Q: The target is L-dopachrome isomerase from Clytia hemisphaerica, possibly a single domain of it.

Its sequence is: MPHLRIHTNLTKDLFTEEFIKNVTQKLATVFSLPPFAVLFSLSANETFYYVDSFDPAAFIVLGNLADAPDEEQNQQCAEIIFEAMKEVGVPQNRIDIAFNLYPKTCVAMDGKVFSKWKRYQQS

The starting binder, a 67-residue minibinder, is: HLTPAQKREKKELYELALRLVPEFEAKIAELEAADPEDYEENEKAYDHALMVVLGSRRYIASYEASQ

Predicted complex (target, then binder):
């Protein structure tokens, strides 16, 4: 499953239920997944120093199960994330996003490594 | 406590998950019946369908446990 992990020096109260539902639903659409399929986690109130400043900043990880990077999909997701973060007060020039790929042997879901859910192995 | 709007949204997602499971299980069965020579080219579609099924089954279980 895709996961969005936000690290920021902002307080957690800025990340309302509406914010979380909206950003995760938009990301799920990019992956052609149902609205409940994106895991969201937040590490708020962290110390951030970036570009010689302690101003609002974020480091964000969007992880997904995939064998190869998809630049266009990553760009679509980046635009969604930058816009969402701007709404809570982090300008795009103080946000870095990492896109992590996880092979199916490196992710577990609902009790099994993902590749063990398949009835035949292709790799 | 959930509002009436939140209860409707949760039920709508439940009904969606109930439709997605048989749809994508059928897709998985189709891909499993395909010629083994096609397995590599079908891998992305298989993995996507499996993610949909597993995610939807988890939602169904969660919703039913809350009722």
């Amino acid at each position: 499953m895709p996961h969005l992990r936000i690290h920021t020096n902002l307080t957690k109260d800025l990340f309302t239920e509406e914010f979380i539902k909206n950003v995760t639903q938009k990301l799920a659409t990019v992956f052609s997944l149902p609205p409940f399929a994106v895991l969201f986690s937040l590490s708020a109130n962290e110390t951030f120093y970036y570009v010689d400043s302690f101003d609002p900043a974020a480091f964000i990880v969007l992880g997904n199960l995939a064998d190869a990077p998809d630049e266009e999909q990553n760009q679509q997701c980046a635009e969604i994330i930058f816009e969402a973060m701007k709404e809570v007060g982090v300008p795009q020039n103080r946000i870095d996003i990492a896109f992590n790929l996880y092979p199916k042997t490196c992710v577990a879901m609902d009790g099994k490594v993902f590749s063990k859910w398949k009835r035949y192995q292709q790799s | 406590h959930l509002t009436p709007a939140q209860k409707r949204e949760k039920k709508e997602l439940y009904e969606l998950a109930l439709r997605l499971v048989p749809e994508f299980e059928a897709k998985i069965a189709e891909l499993e019946a395909a010629d083994p020579e096609d397995y590599e080219e079908n891998e992305k579609a298989y993995d996507h369908a499996l993610m949909v099924v597993l995610g939807s089954r988890r939602y169904i279980a969660s919703y039913e446990a809350s009722q």

Where does it sit?

A: Its two helices lie against the target's loop around S32 to F36 and a helical region containing F114, W117 and K118, with the target's M1 and K104 nearby. Every structure and binding effect here is computed, not measured. Each candidate is made from the best design so far, the working design, and compared with it.

Q: The first candidate has H to N at position 48 and R to H at position 58, both in the binder's second helix. H48 hydrogen-bonds to the target's S32 backbone, and R58 rests against its D110. Do these replacements reduce binding?

A: No, they are predicted to increase it, and both enter the working design. N48 hydrogen-bonds to the backbone of the target's F31 as well as S32, while H58 has no lasting contact. The compact amide may fit that loop better, though neither replacement is tested alone.

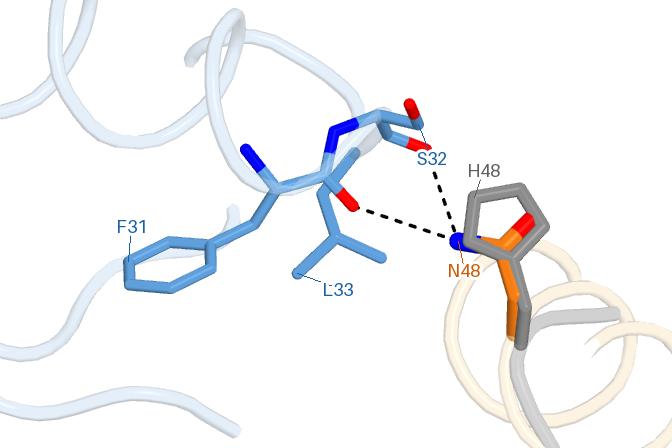
H to N at position 48 beside the target's F31, S32 and L33, with the old side chain gray, the new one orange and target residues blue. Only one of the repeated predictions is pictured each time, with dashes for its possible hydrogen bonds; the text goes by what most predictions agree on, which may be fewer bonds.

Q: Binder E43 forms salt bridges with the target's K104 and K118 but lies near its acidic D67. What happens to affinity with E to K at position 43?

A: Predicted affinity holds steady, so E43 stays. K43 pairs with D67 instead of the lysines. With both charges available on the target, one pairing probably offsets the other.

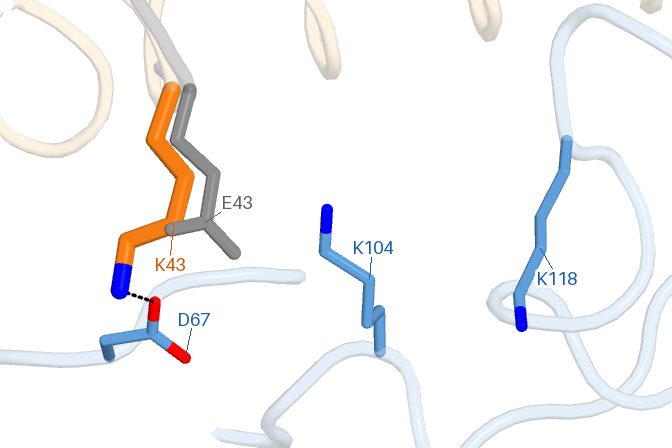
E to K at position 43, with the target's D67, K104 and K118.

Q: Binder D47 pairs with the target's K104 and touches its L65 and F114, while binder Y59 lies against its F36. Do D to Q at position 47 and Y to S at position 59 improve complementarity?

A: No, predicted binding worsens greatly, and the candidate is dropped. No reliable bound arrangement emerges. Removing both a charge and a large nonpolar surface may be too much, but their shares are unknown.

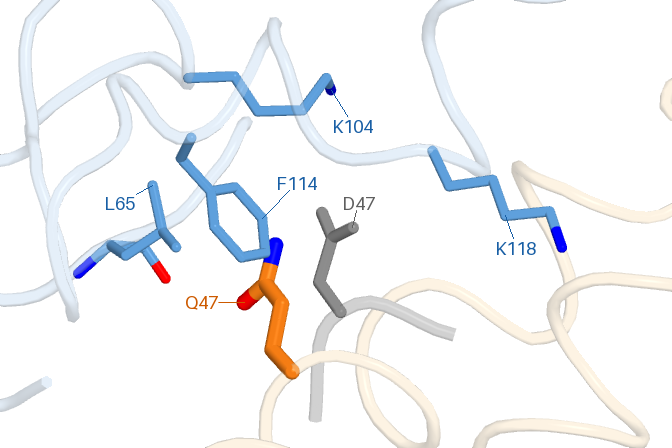
D to Q at position 47, with the target's L65, K104, F114 and K118.

Q: Binder V53, in the second helix, has no consistent target contact. Is binding gained or reduced with V to L at position 53?

A: Neither; predicted binding is about unchanged, and V53 stays. The leucine only grazes the target's Q121, probably burying too little to matter.

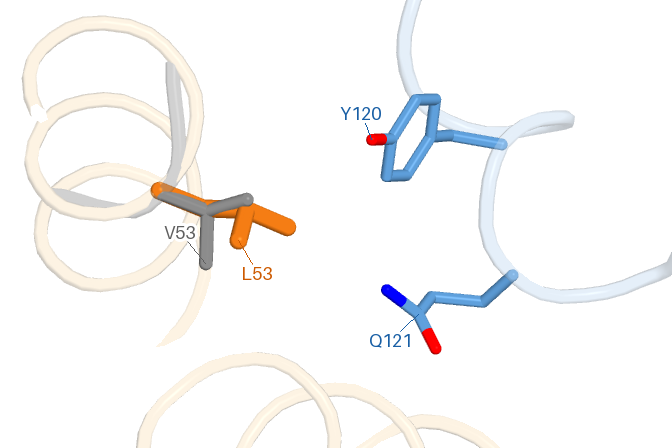
V to L at position 53, near the target's Y120 and Q121.

Q: Binder G55, in the same helix, just brushes the target's M1 and F36. How would you classify G to H at position 55?

A: As affinity-enhancing in the prediction, and H55 joins the working design. It nestles against the target's F36 and A37 and hydrogen-bonds to the backbone of M1 and A37. Binder M51 also gains contact with the target's L65 and M109. A side chain here probably fills space that glycine leaves empty.

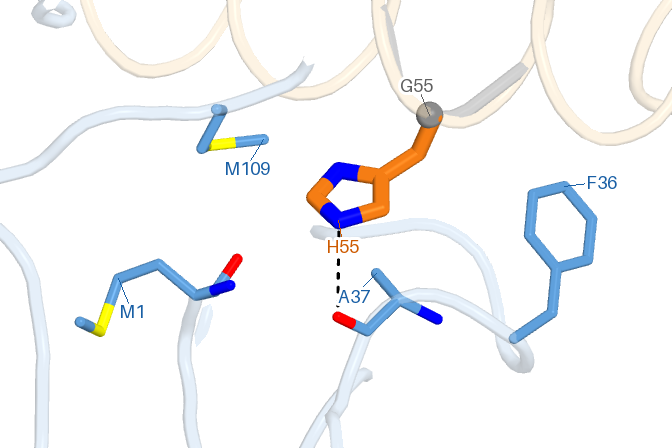
G to H at position 55, with the target's M1, F36, A37 and M109.

Q: Binder T3 sits in the opening loop without a regular target contact. Does T to S at position 3 reduce binding?

A: No, predicted binding holds, and T3 stays. Serine finds no partner either, as expected so far from the interface.

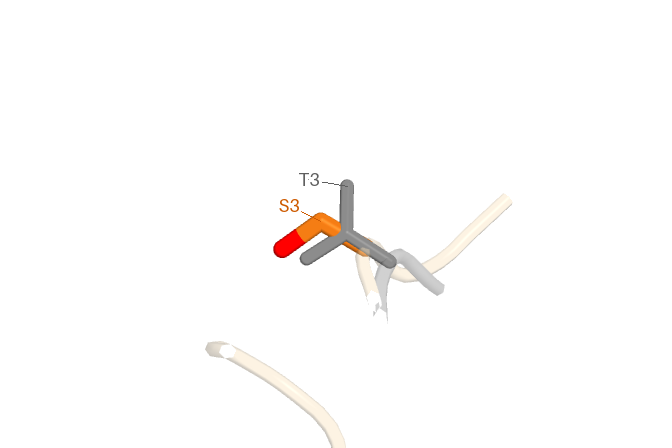
T to S at position 3, with no target residue close enough to draw.

Q: Binder Y39, early in the second helix, touches the target's Y120 and Q122, and H55 has the contacts just described. What happens to affinity with Y to K at position 39 and H to A at position 55?

A: It is predicted to hold steady, and neither is kept. K39 makes no stable contact. A55 loses the hydrogen bonds but sits against the target's M1, F36 and A37, suggesting that even a methyl group supplies much of what this spot needs.

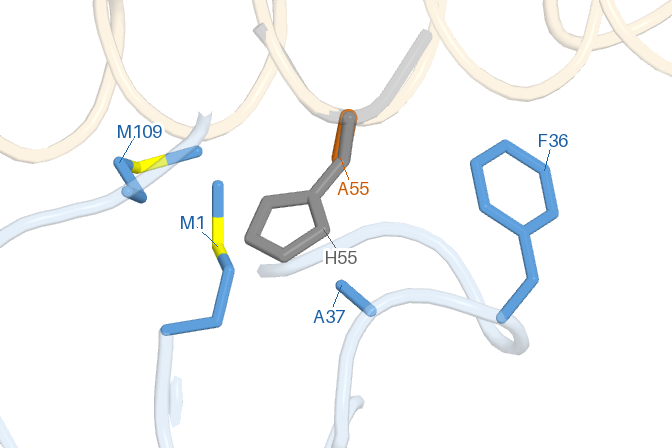
H to A at position 55, with the target's M1, F36, A37 and M109.

Q: Binder D47 still pairs with the target's K104 and touches F114, and binder Y59 meets its F36. Do D to E at position 47 and Y to W at position 59 improve complementarity?

A: No, predicted binding worsens, so both are discarded. W59 still touches the target's F36. E47 contacts its L65 and F114, but loses the K104 salt bridge and lies near acidic D67. The extra methylene may misplace the charge, although the bulkier tryptophan could also contribute.

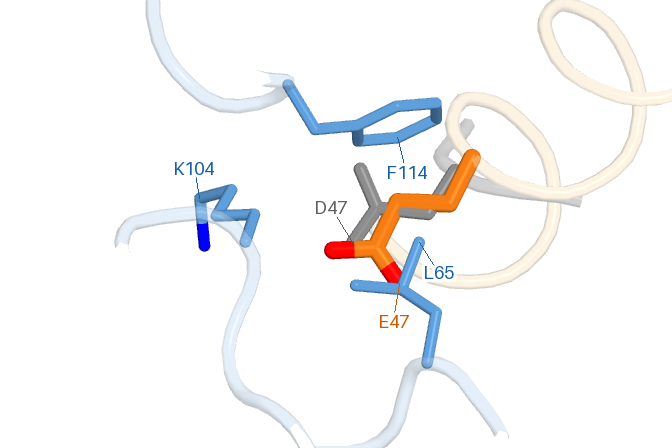
D to E at position 47, with the target's L65, K104 and F114.

Q: Binder E32, in the first helix, touches the target's R119. Binder Y46, in the second, lies against its K118 and Y120 and hydrogen-bonds to the R119 backbone. Is binding gained or reduced with E to S at position 32 and Y to F at position 46?

A: Neither, by the prediction, and the working design stands. S32 of the binder skims the target's R119 and Y120, while F46 leans on R119 without the hydrogen bond. The lost hydroxyl and acid both seem dispensable.

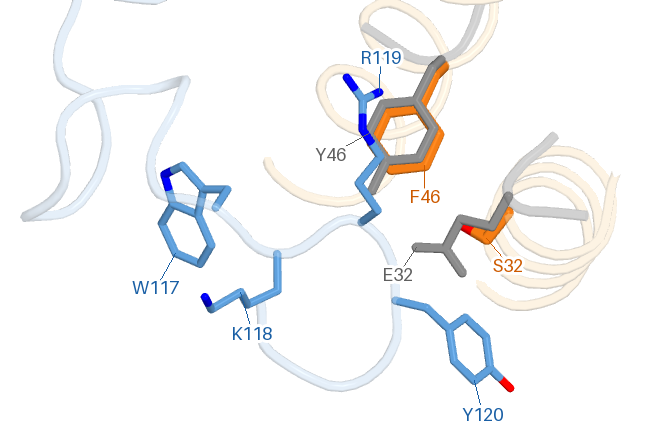
Y to F at position 46 and E to S at position 32, with the target's W117, K118, R119 and Y120.

Q: Binder Y39 touches the target's Y120 and Q122, and binder M51 sits among its L33, L65, M109 and F114. How would you classify Y to N at position 39 with M to Q at position 51?

A: As neutral in the prediction, and neither is adopted. N39 loses touch with the target, while Q51 still reaches its L33, L65 and F114. Glutamine is similarly long and flexible, which may explain why it is tolerated in a nonpolar hollow.

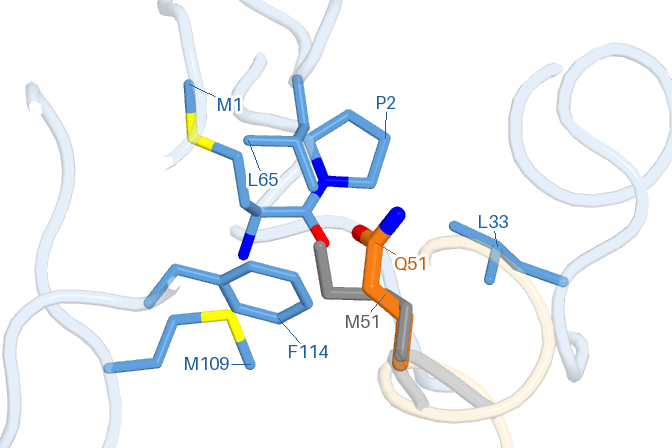
M to Q at position 51, with the target's M1, L33, L65, M109 and F114.

Q: Next come Y to E at position 39, E to D at position 43, Y to H at position 46 and Y to M at position 59. In that order, the old residues contact the target's Y120 and Q122, its K104, its K118 to Y120, and its F36. Does this set reduce binding?

A: No, it is predicted to increase it, and all four enter the working design. D43 forms salt bridges with the target's K104 and K118, plus a backbone hydrogen bond to K118. H46 rests against that same lysine, M59 keeps the F36 contact, and E39 has no settled partner. The shorter acid may engage the lysines better, but no replacement is isolated.

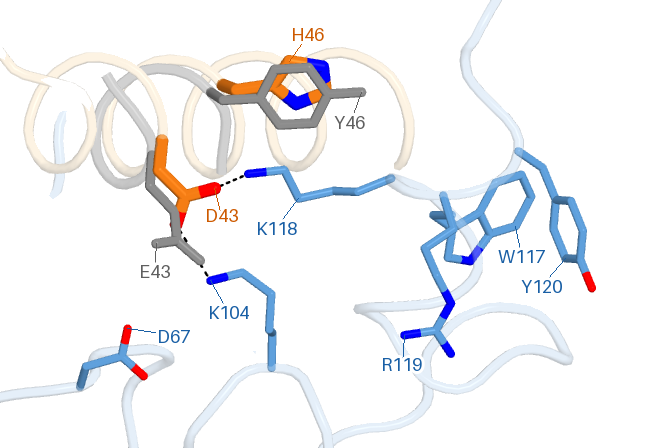
E to D at position 43 and Y to H at position 46, with the target's D67, K104, K118 and Y120.

Q: Binder L16 touches the target's P35, E32 grazes its Q121 and Q122, L50 meets its F114, W117 and K118, and L54 meets W117. What happens to affinity with L to R at position 16, E to G at position 32, L to M at position 50 and L to T at position 54?

A: Predicted affinity falls sharply, and nothing is kept. The complex cannot be modelled with confidence. Making leucine positions charged or polar plausibly spoils nonpolar contacts, and glycine can loosen a helix, but the cause is unresolved.

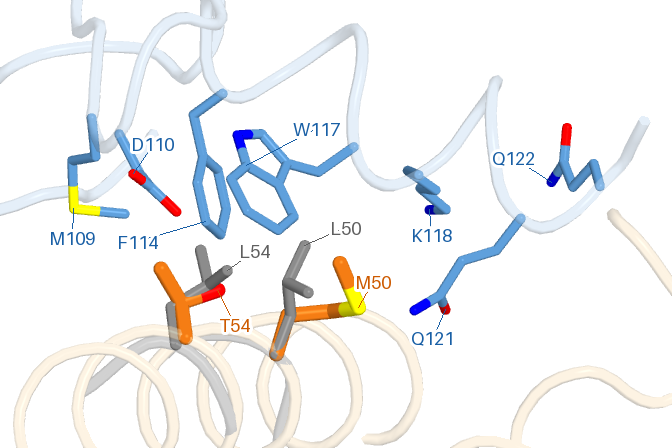
L to M at position 50 and L to T at position 54, with the target's M109, F114, W117 and K118.

Q: Binder L13 and A17, in the first helix, touch the target's F36. Binder N48 bonds to its F31 and S32 backbone, and R57 has no firm contact. Do L to I at position 13, A to G at position 17, N to D at position 48 and R to Y at position 57 improve complementarity?

A: No, predicted binding is far worse, and the set is dropped. I13 keeps the target's F36 and Y57 reaches its Y120 and Q122, but G17 loses contact and D48 merely brushes its L33. Salt bridges to its K118 also vanish. Aspartate lacks asparagine's side-chain hydrogen-bond donor, which may account for part of the loss.

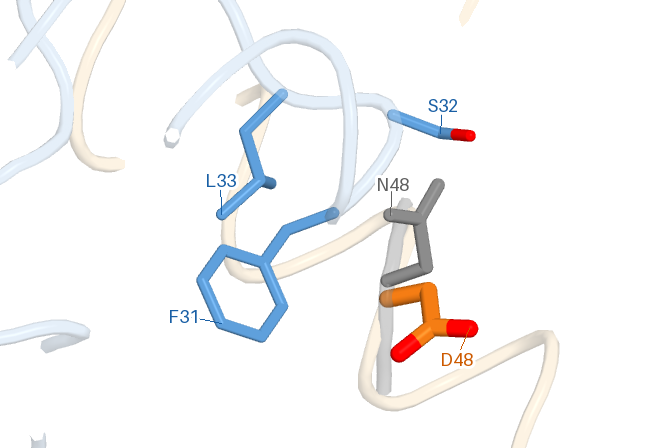
N to D at position 48, with the target's F31, S32 and L33.

Q: Binder E9, in the first helix, pairs with the target's K21, and binder L54 touches its W117. Is binding gained or reduced with E to D at position 9 and L to F at position 54?

A: Reduced, according to the prediction, so neither stays. D9 loses the salt bridge, perhaps for lack of reach. F54 adds contact with the target's M109 and D110 while keeping W117, so touching more residues does not rescue the pair.

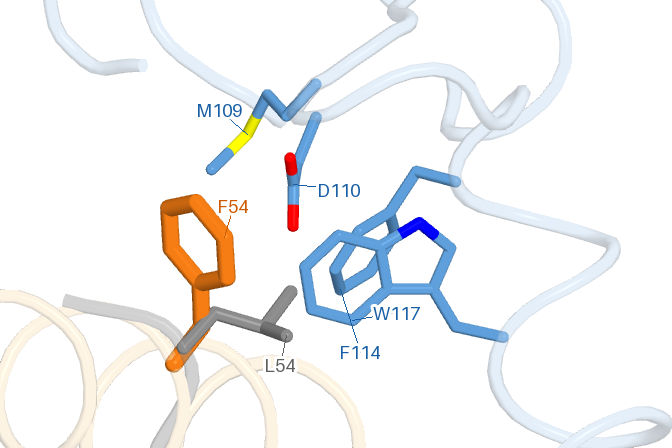
L to F at position 54, with the target's M109, D110, F114 and W117.

Q: Binder M51 now contacts the target's M1, L65, M109 and F114, and binder V52 its P34. How would you classify M to F at position 51 with V to R at position 52?

A: As strongly affinity-reducing in the prediction, and both are discarded. F51 keeps those neighbours and adds the target's L33, while R52 keeps P34 and hydrogen-bonds to its S32 backbone. These contacts don't explain the loss; crowding or a partly buried charge might.

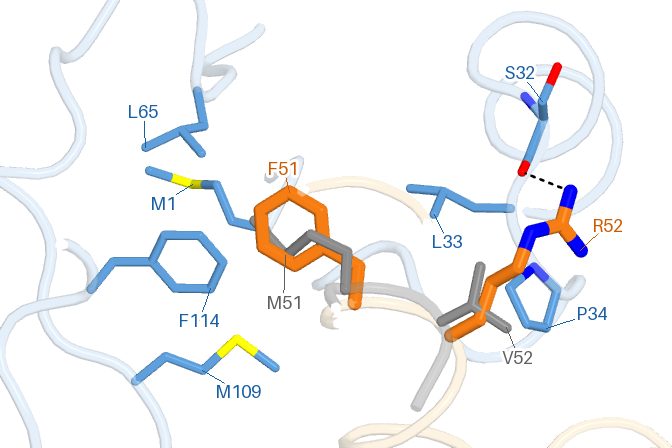
M to F at position 51 and V to R at position 52, with the target's S32, P34, L65, M109 and F114.

Q: Binder E32 grazes the target's Q121 and Q122, D47 pairs with its K104 and K118, N48 bonds to its F31 and S32, and M59 touches its F36. Do E to Y at position 32, D to E at position 47, N to F at position 48 and M to V at position 59 reduce binding?

A: Yes, greatly in the prediction, and none is kept. Y32 hydrogen-bonds to the target's K118 and R119 backbone, and V59 retains F36. However, E47 keeps only the K104 salt bridge, D43 also loses its bridge to K118, and F48 touches the target's S32 and L33 without hydrogen bonds. Those polar losses are plausible causes.

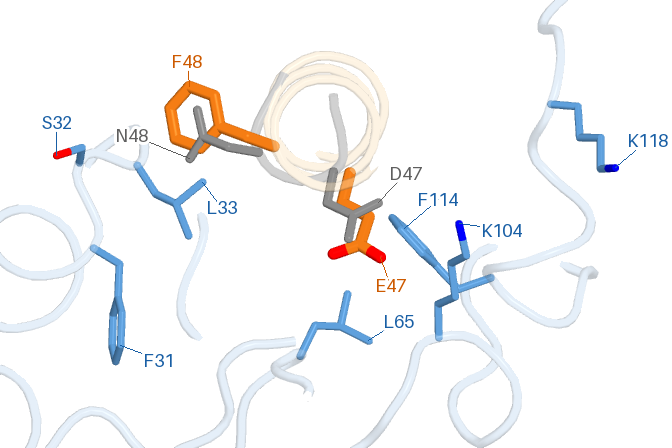
D to E at position 47 and N to F at position 48, with the target's F31, S32, K104 and K118.

Q: Binder E32 still only skims the target's Q121 and Q122. What happens to affinity with E to D at position 32 alone?

A: Predicted affinity holds steady, and E32 stays. D32 skims the same residues. The binder's salt bridges to the target's K118 disappear here too, so their loss alone need not be costly.

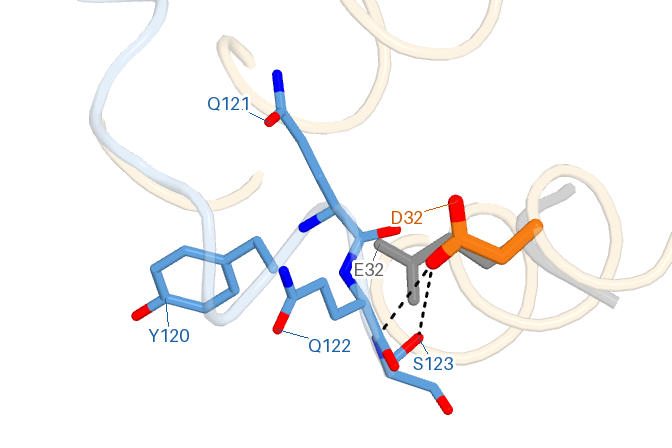
E to D at position 32, near the target's Y120, Q121 and Q122.

Q: Binder H46 rests against the target's K118, and H55 touches its F36 and A37, hydrogen-bonding to the A37 backbone. Do H to Y at position 46 and H to G at position 55 improve complementarity?

A: No, predicted binding worsens, and both histidines stay. Y46 only brushes the target's W117, K118 and R119, G55 scarcely reaches its M1 and F36, and the K118 salt bridges go. Emptying position 55 probably contributes, given the earlier gain from that replacement alone.

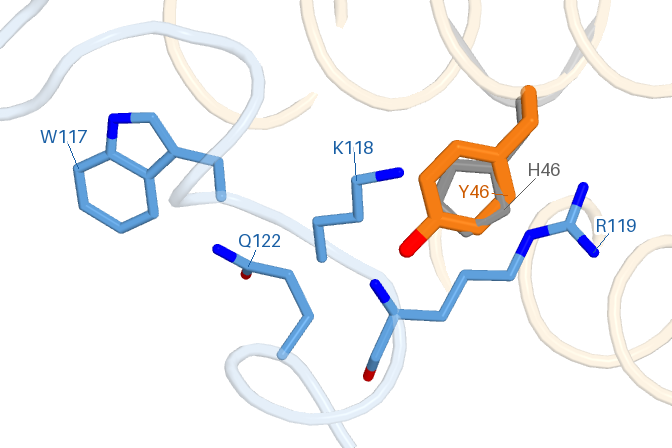
H to Y at position 46, with the target's W117, K118, R119 and Q122.

Q: Which design is best overall?

A: The working design from the eleventh candidate, carrying E39, D43, H46, N48, H55, H58 and M59. It is predicted to bind far better than the start, with a confidently modelled interface.

Its sequence is: HLTPAQKREKKELYELALRLVPEFEAKIAELEAADPEDEEENDKAHDNALMVVLHSRHMIASYEASQ

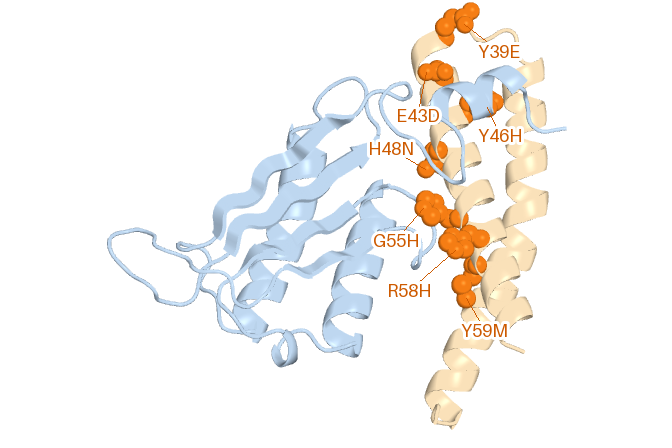
The whole final complex, with the target pale blue, the binder pale orange and side chains that differ from the start as orange spheres.

Q: What does this target want from a binder?

A: The predictions favor a side chain at binder position 55 against the target's F36 and A37: histidine gives the only gain traced to one replacement, and alanine appears tolerated. They favor asparagine at 48 for the target's F31 and S32 backbone, short acids at 43 and 47 facing its K104 and K118, and glutamate at 9 reaching its K21. Position 43 is forgiving, whereas every candidate altering D47 fares worse, always alongside other replacements.

The favored nonpolar surface has leucines at 50 and 54 by the target's W117, and a flexible chain such as methionine at 51 by its L65 and F114. Binder L13, L16, A17, L20, V52 and M59 cover the target's P34 to F36. Positions 3, 32, 39 and 53 seem to contribute little.

The predictions argue against glycine at 55 and, less certainly because the replacements come in groups, against altering D47, removing the amide at 48, putting bulky residues at 51 and 52 together, or making the interface leucines polar.